# A nanobody against a helix and strand of single-stranded DNA-binding protein

This site on single-stranded DNA-binding protein posed a mixed chemical problem. Aromatic side chains, which suit nonpolar partners, lay between acidic and basic residues on a helix, while a neighboring strand offered backbone groups for hydrogen bonding. A binder had to cover the rings without leaving the polar groups unsatisfied.

Target sequence: MLNHVELLGRLAQVPEIRYTQSGTPVASFDLAVQVPSKNKDAAPDYIPIVCWRERAEFCGRYLSKGRQIVVEGRISTRKWKDEKTGQNRKAVEVVASNIYFADSNGGNANGNSQPANNDGFMDVPDDGQLPFN

Starting nanobody: DVQLVESGGGLVQPGGSLRLSCAASGDISRILEMGWYRQAPGKQRELVATIYDDGSTKYADSVKGRFTISRDNAKNTVYLQMNSLRPEDTAVYYCNALVVLGNGRVTYYWGQGTLVTVSS

Co-folded model of the target and the binder:
Amino acid sequence: MLNHVELLGRLAQVPEIRYTQSGTPVASFDLAVQVPSKNKDAAPDYIPIVCWRERAEFCGRYLSKGRQIVVEGRISTRKWKDEKTGQNRKAVEVVASNIYFADSNGGNANGNSQPANNDGFMDVPDDGQLPFN
Amino acid sequence: DVQLVESGGGLVQPGGSLRLSCAASGDISRILEMGWYRQAPGKQRELVATIYDDGSTKYADSVKGRFTISRDNAKNTVYLQMNSLRPEDTAVYYCNALVVLGNGRVTYYWGQGTLVTVSS
Repeated sequence: MLNHVELLGRLAQVPEIRYTQSGTPVASFDLAVQVPSKNKDAAPDYIPIVCWRERAEFCGRYLSKGRQIVVEGRISTRKWKDEKTGQNRKAVEVVASNIYFADSNGGNANGNSQPANNDGFMDVPDDGQLPFN
Repeated sequence: DVQLVESGGGLVQPGGSLRLSCAASGDISRILEMGWYRQAPGKQRELVATIYDDGSTKYADSVKGRFTISRDNAKNTVYLQMNSLRPEDTAVYYCNALVVLGNGRVTYYWGQGTLVTVSS
């Protein structure tokens, strides 16, 4: 199956960190991605990004508003029912599998434009389980 | 690519001390965090201690006051000084590191583990 997206952009806000009932950390933020447009004032697309587990902790500690990154991930849908209104809700988001620093101060300048191969979509190291698995 | 190698495990009596070391090598631009986890037989792997590149640390409640994590940035090496060891500290201890690779990718690496046995 194929579900892959690569996005270059800047964080629109500080990542929000939350914890599930089981204590699993999750981080969310919008990535501001420039759109092709003749209009110089065109707003970017704000793409919602979700990071899980240790990647979420990384986001909270090391990412800030305006930081330029590449996100590799997959498109996912999330559904729920709004308990106050009873309405069914749906959101589309990108679940991150890899993050690269893309600014000159955050990462190695020589490799920022060429991501690792796509075979690494899984974000868990092969030799071990994350402690939260 | 990047390799973490632990050393310093072994058999020690209750109340004793051990010092674990973990050296990172490979295509490393920067190491953001280094730390230690442990896994006893039949149990989940759990955090022991982490040290961040700003020098701050985090410890599991069960080891506070007995274990000290430290880092030698010149050698890309993290240490865990374990004092006042108890039988419940018996586990395989794993090093981990959050690494920025030469191409900018940020990912975790894990060592193979070193066994610590606390037994009389």

Residues are numbered sequentially along each chain, not by an antibody scheme. All structures and outcomes here come from a computational model, so they are plausible predictions that no experiment has checked.

At the start, the nanobody's CDR1 and CDR2 met the target helix at F58, R61 and Y62. Its CDR3 reached helix residues E54 and F58 and ran along the target strand from N98 to F101. Each variant was built on the best design so far and compared with it.

## The helix and its charged flanks

The first variant was E33L/D54E. Binder E33, in CDR1, had rested against target Y62, and binder D54, in CDR2, had formed a salt bridge with target R61. The pair was predicted to be damaging. The pose shifted, the leucine only grazed Y62, and the glutamate found no steady partner, so preserving the charge had not preserved the bridge.

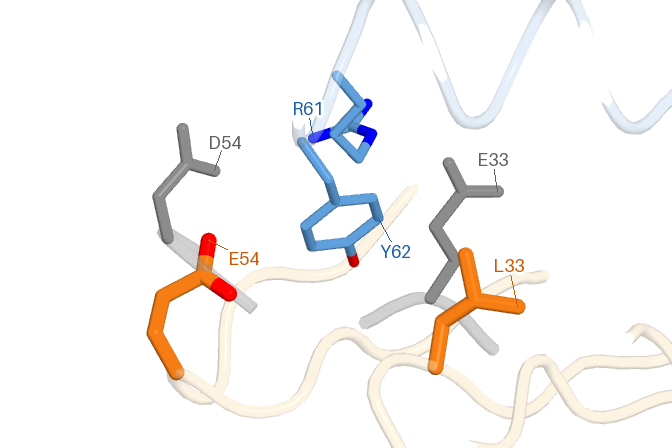
E33L/D54E near target R61 and Y62, with old side chains in gray, new ones in orange and target residues in blue. The close-ups each come from a single predicted structure, whose polar contacts are dashed; the text goes by what most predictions agree on, which may be fewer bonds.

E33Q/D53Y/N96K changed the same Y62 contact, along with binder D53 in CDR2 and N96 in CDR3, neither of which had a steady partner. This variant ranked higher and was carried forward. In a different pose, the glutamine lay against target Y62 and hydrogen-bonded to it, the tyrosine met M122 and P131 in the target's tail, and the lysine formed a salt bridge with target E54. Any of these could have contributed.

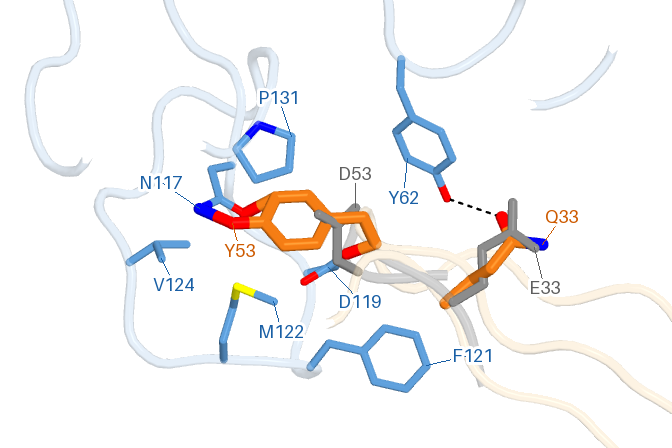
D53Y and E33Q with target Y62, M122 and P131, the old binder overlaid on the new pose.

## CDR1 and its partners in the other loops

In R30Y/L32P/R105Y, binder R30 had brushed target M122, and L32 had touched target F58 and Y62, with a backbone hydrogen bond to the latter. Binder R105, in CDR3, had hydrogen-bonded to target N98 and leaned on Y100. The combination was expected to hurt badly, and no reliable pose emerged. Proline lacks a backbone NH and restricts loop shape, making it a plausible but unproven culprit.

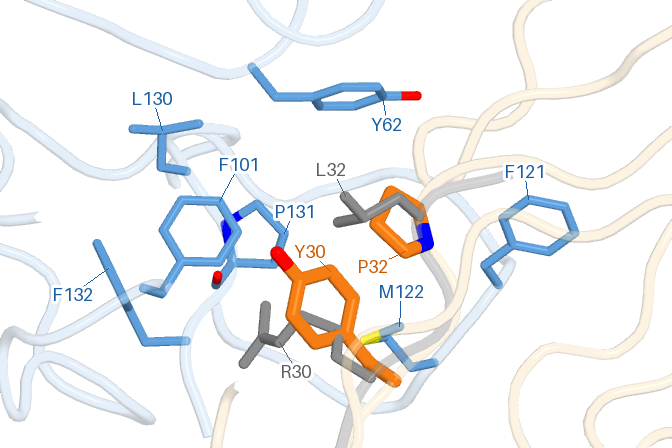
R30Y and L32P near target Y62, F101 and M122, the variant overlaid on the earlier pose.

R30N/K96Y replaced the binder's faint contact with target M122 and its salt bridge to E54. It ranked lower. Neither new residue held a steady contact, and in the shifted pose binder L32 left target F58. Binder V100 and Y108 gained contacts with target G107 and the E54 backbone, apparently too little to compensate.

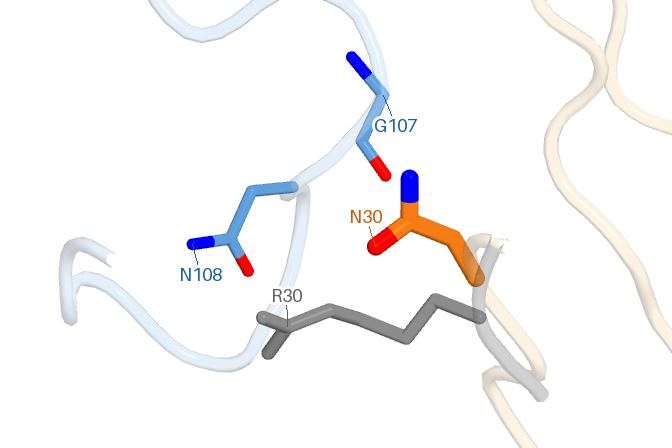
R30N near target G107 and N108, the old binder overlaid on the new pose.

Q33K/Y52A/R105L altered all three loops, where the old residues had engaged target Y62, R61, and N98 and Y100, respectively. It was expected to reduce affinity sharply. The nanobody bound differently in the model, with the lysine and alanine on the target's tail between G120 and P125, and the leucine against target R18, T20 and V26. Giving up several original contacts at once probably dislodged it.

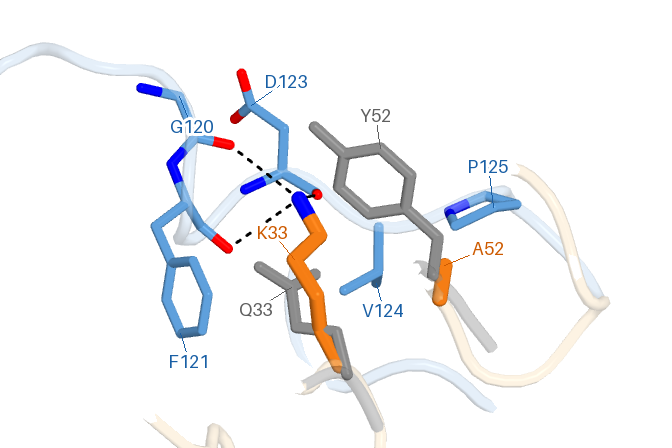
Q33K and Y52A with target G120, F121, D123 and P125, the old binder overlaid on the new pose.

## The strand edge and the supporting contacts

Y53W/G104F enlarged the binder tyrosine that touched target M122 and P131, and the CDR3 glycine whose backbone hydrogen-bonded to that of target F101. The result was predicted to be severely damaging, with no dependable placement of the nanobody. The close backbone pairing may have left no room for a ring, although the tryptophan could also have been responsible.

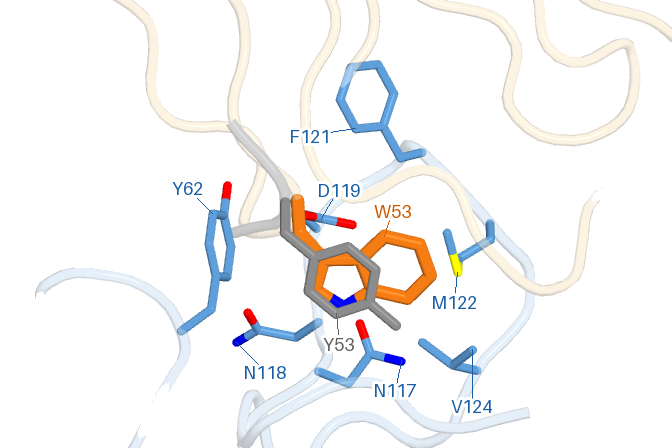
Y53W near target Y62, F121 and M122, the variant overlaid on the earlier pose.

Next came Q33F/K96N, at the binder residues bonded to target Y62 and E54. It ranked far lower, and the model could not settle on a complex. Phenylalanine cannot make the glutamine's hydrogen bond, nor asparagine the lysine's salt bridge, which suggested that at least one of these links mattered.

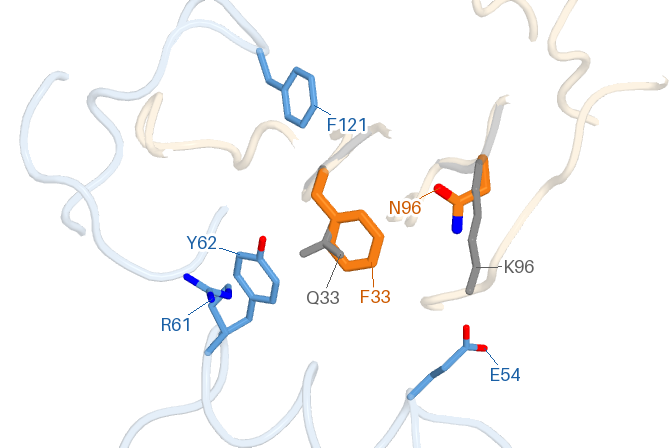
Q33F/K96N near target E54, R61 and Y62, the variant overlaid on the earlier pose.

S29G/G104R combined a CDR1 serine that had no steady contact with the glycine paired to target F101. This too was expected to hurt greatly, and the pose was uncertain. Arginine might have crowded the strand, or the new glycine might have loosened CDR1.

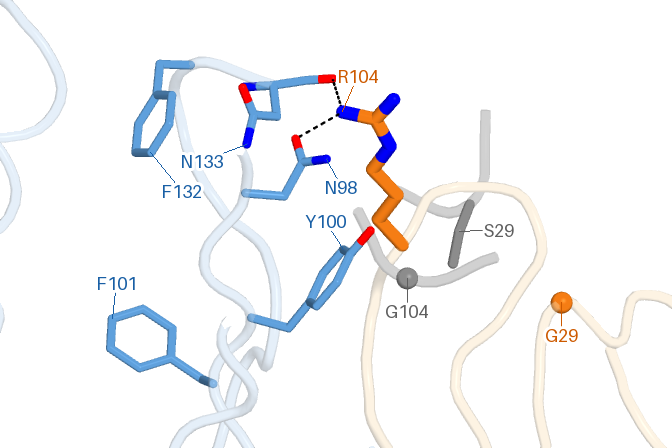
G104R and S29G, shown with target N98, Y100 and F101.

R30M/L32I/G104I changed the binder residues that had met target M122, the F58 and Y62 rings, and the F101 backbone. It ranked lower. The pose was different: methionine touched target L8, isoleucine 32 met target V70, Y100 and A102, and isoleucine 104 reached target H4 and E6. Isoleucine branches close to the backbone, which may have suited the original arrangement poorly at either position.

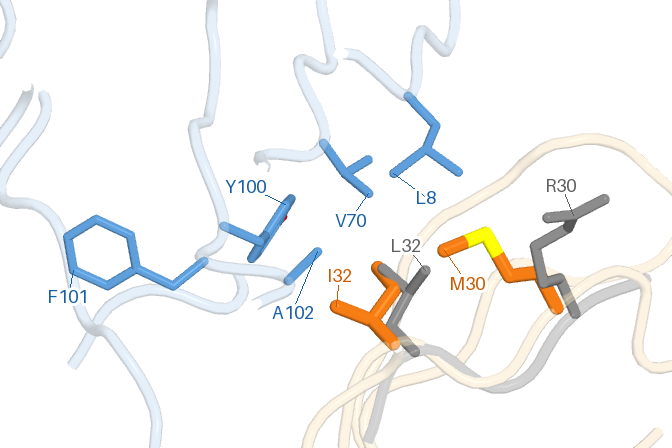
L32I and R30M with target L8, V70, Y100 and A102, the old binder overlaid on the new pose.

S29G/R105S shortened the uninvolved binder serine and the arginine that spanned target N98 and Y100. It was predicted to be highly damaging, and no trustworthy pose was found. Serine was probably too short to cover Y100, but S29G had now featured twice in large losses and was equally suspect.

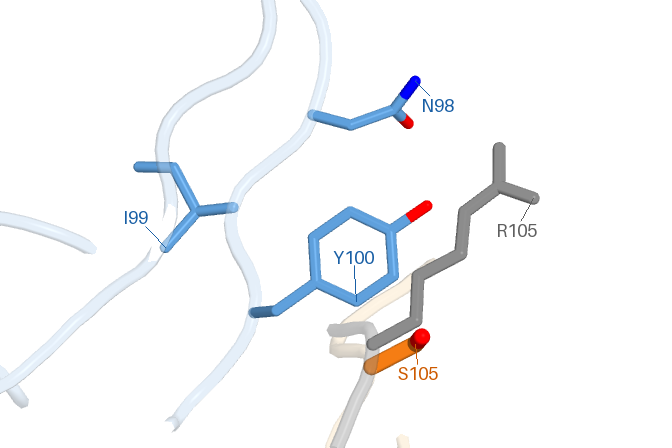
R105S beside target N98, I99 and Y100, the variant overlaid on the earlier pose.

## Around the aromatic patch

In R30V/Y52L, the binder arginine had skimmed target M122 and the tyrosine had lain against target R61. The variant ranked far lower and lacked a credible pose. An aromatic face suits arginine's flat, charged end in a way that leucine cannot match, a possible explanation that was not tested alone.

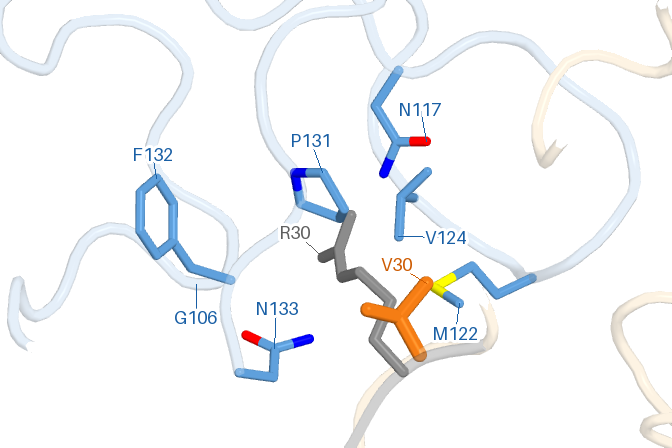
R30V near target M122, V124 and P131, the variant overlaid on the earlier pose.

R30S/Y53D replaced two binder residues facing the target's tail, one lightly touching M122 and the other resting on M122 and P131. It was expected to help and became the best design so far. After a shift in pose, the serine just reached target G107, and the aspartate grazed target Y62 and A109. Binder Q33 kept only its hydrogen bond to Y62. These sparse contacts did not explain the gain, though they suggested that the tail was dispensable.

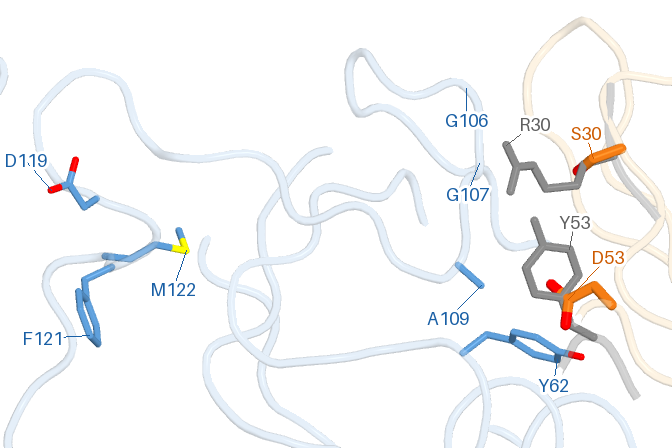
Y53D/R30S with target Y62, G107, A109 and M122.

L32F/Q33E addressed the binder leucine on target F58 and Y62 and the glutamine hydrogen-bonded to Y62. It was expected to reduce affinity substantially. The phenylalanine touched both rings and also target F101 and A109, but the backbone hydrogen bond to Y62 disappeared. The glutamate retained its own bond to Y62. That lost backbone bond, or a charge placed beside the rings, may have outweighed the wider contact.

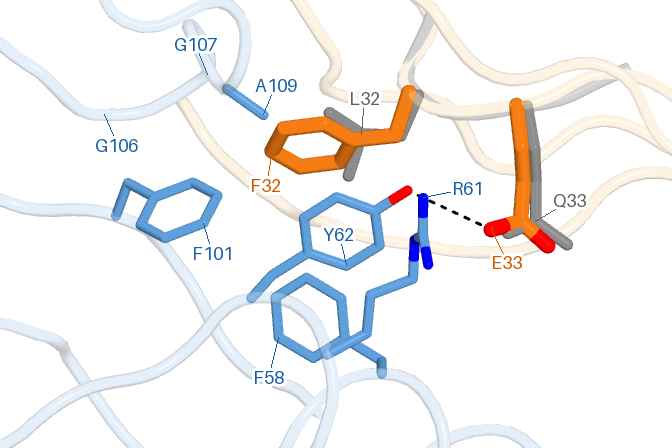
L32F/Q33E with target F58, Y62, F101 and A109.

## CDR3 and CDR2 across strand and helix

L101D/R105L/V106I lay entirely in CDR3. Binder L101 had no steady contact, R105 engaged target N98 and Y100, and V106 touched target F58 and F101 while pairing with the I99 backbone. The set was predicted to be tolerated, ranking about level, and was not kept. The aspartate stayed unengaged, the leucine covered N98 and Y100 without a hydrogen bond, and the isoleucine added side-chain contact with I99 and Y100. Binder N103 lost touch with Y100. The arginine's hydrogen bond thus appeared replaceable.

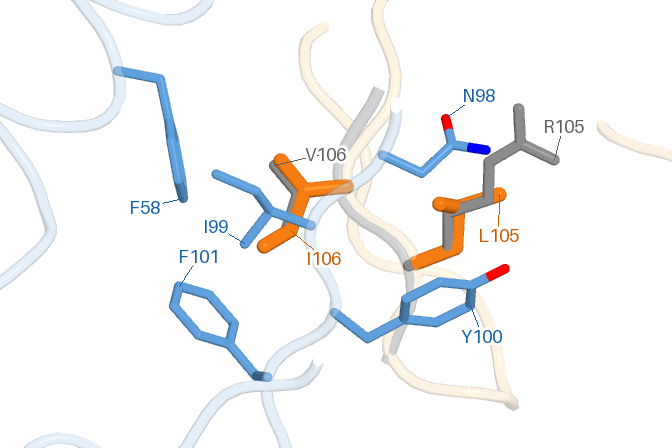
V106I and R105L with target F58 and the strand from N98 to F101.

V100R/Y108D put charges where binder V100 had touched target F101 and binder Y108 had lain against target E54. It ranked much lower, with no convincing complex. Aspartate would likely repel E54, and arginine may have fitted the nonpolar contact poorly.

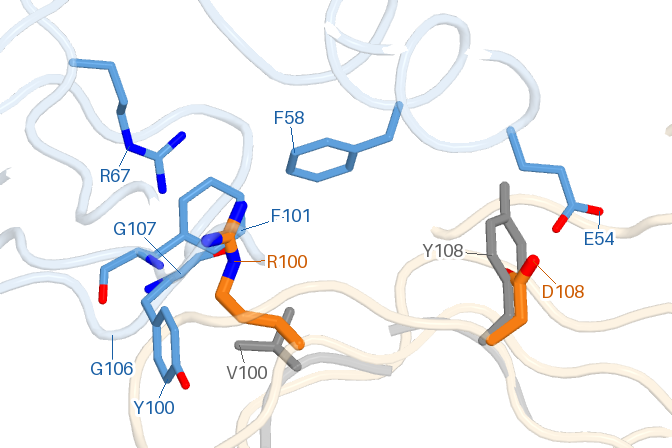
V100R/Y108D near target E54, F58 and F101, the variant overlaid on the earlier pose.

D53Y/R105L changed the binder aspartate that grazed target Y62 and A109 and the arginine on target N98 and Y100. It was predicted to be advantageous and was kept. The tyrosine now settled against Y62 and A109 instead of the tail, and the leucine lay on N98 and Y100. Binder L98 gained contact with target F58, while binder N103 left Y100. Fuller nonpolar coverage probably helped, although neither replacement was tested alone.

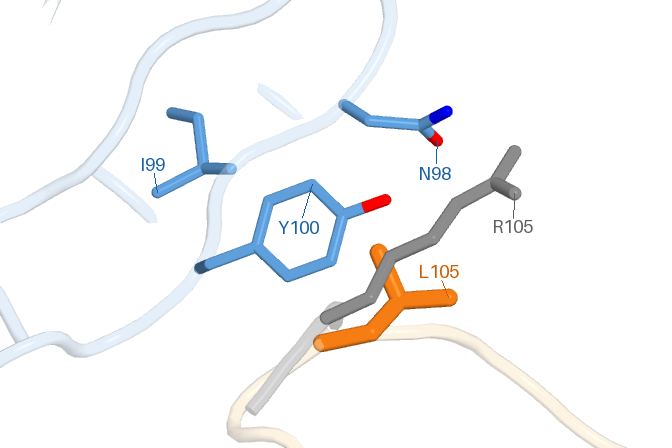
R105L against target N98, I99 and Y100.

## What the target wants from a binder

The best design overall carried R30S/E33Q/D53Y/N96K/R105L. It ranked far higher than the start, and its interface was modelled with confidence.

Final nanobody: DVQLVESGGGLVQPGGSLRLSCAASGDISSILQMGWYRQAPGKQRELVATIYYDGSTKYADSVKGRFTISRDNAKNTVYLQMNSLRPEDTAVYYCKALVVLGNGLVTYYWGQGTLVTVSS

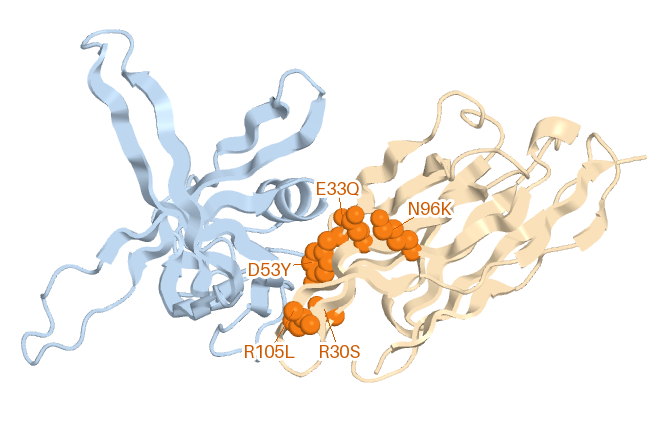
The final complex, with the target in pale blue, the binder in pale orange and side chains that differ from the start as orange spheres.

The predictions favored covering target F58, Y62 and F101 with aliphatic side chains, supplied by binder L32, L98, V100 and V106. Around this core they favored glutamine at binder position 33 to hydrogen-bond with Y62, lysine at 96 for target E54, and tyrosines at 52, 53 and 108 against target R61, Y62 and E54, respectively. Along the strand, binder G104 and V106 paired with the target backbone, and leucine at 105 covered target N98 and Y100. Serine was retained at 30 despite making little contact.

The predictions disfavored variants that replaced binder G104 or L32, removed the lysine at 96, or put an acid opposite target E54. Extra contacts, particularly with the target's tail, were no guarantee of a higher rank. Because every variant combined replacements, these preferences for individual positions remain inferences.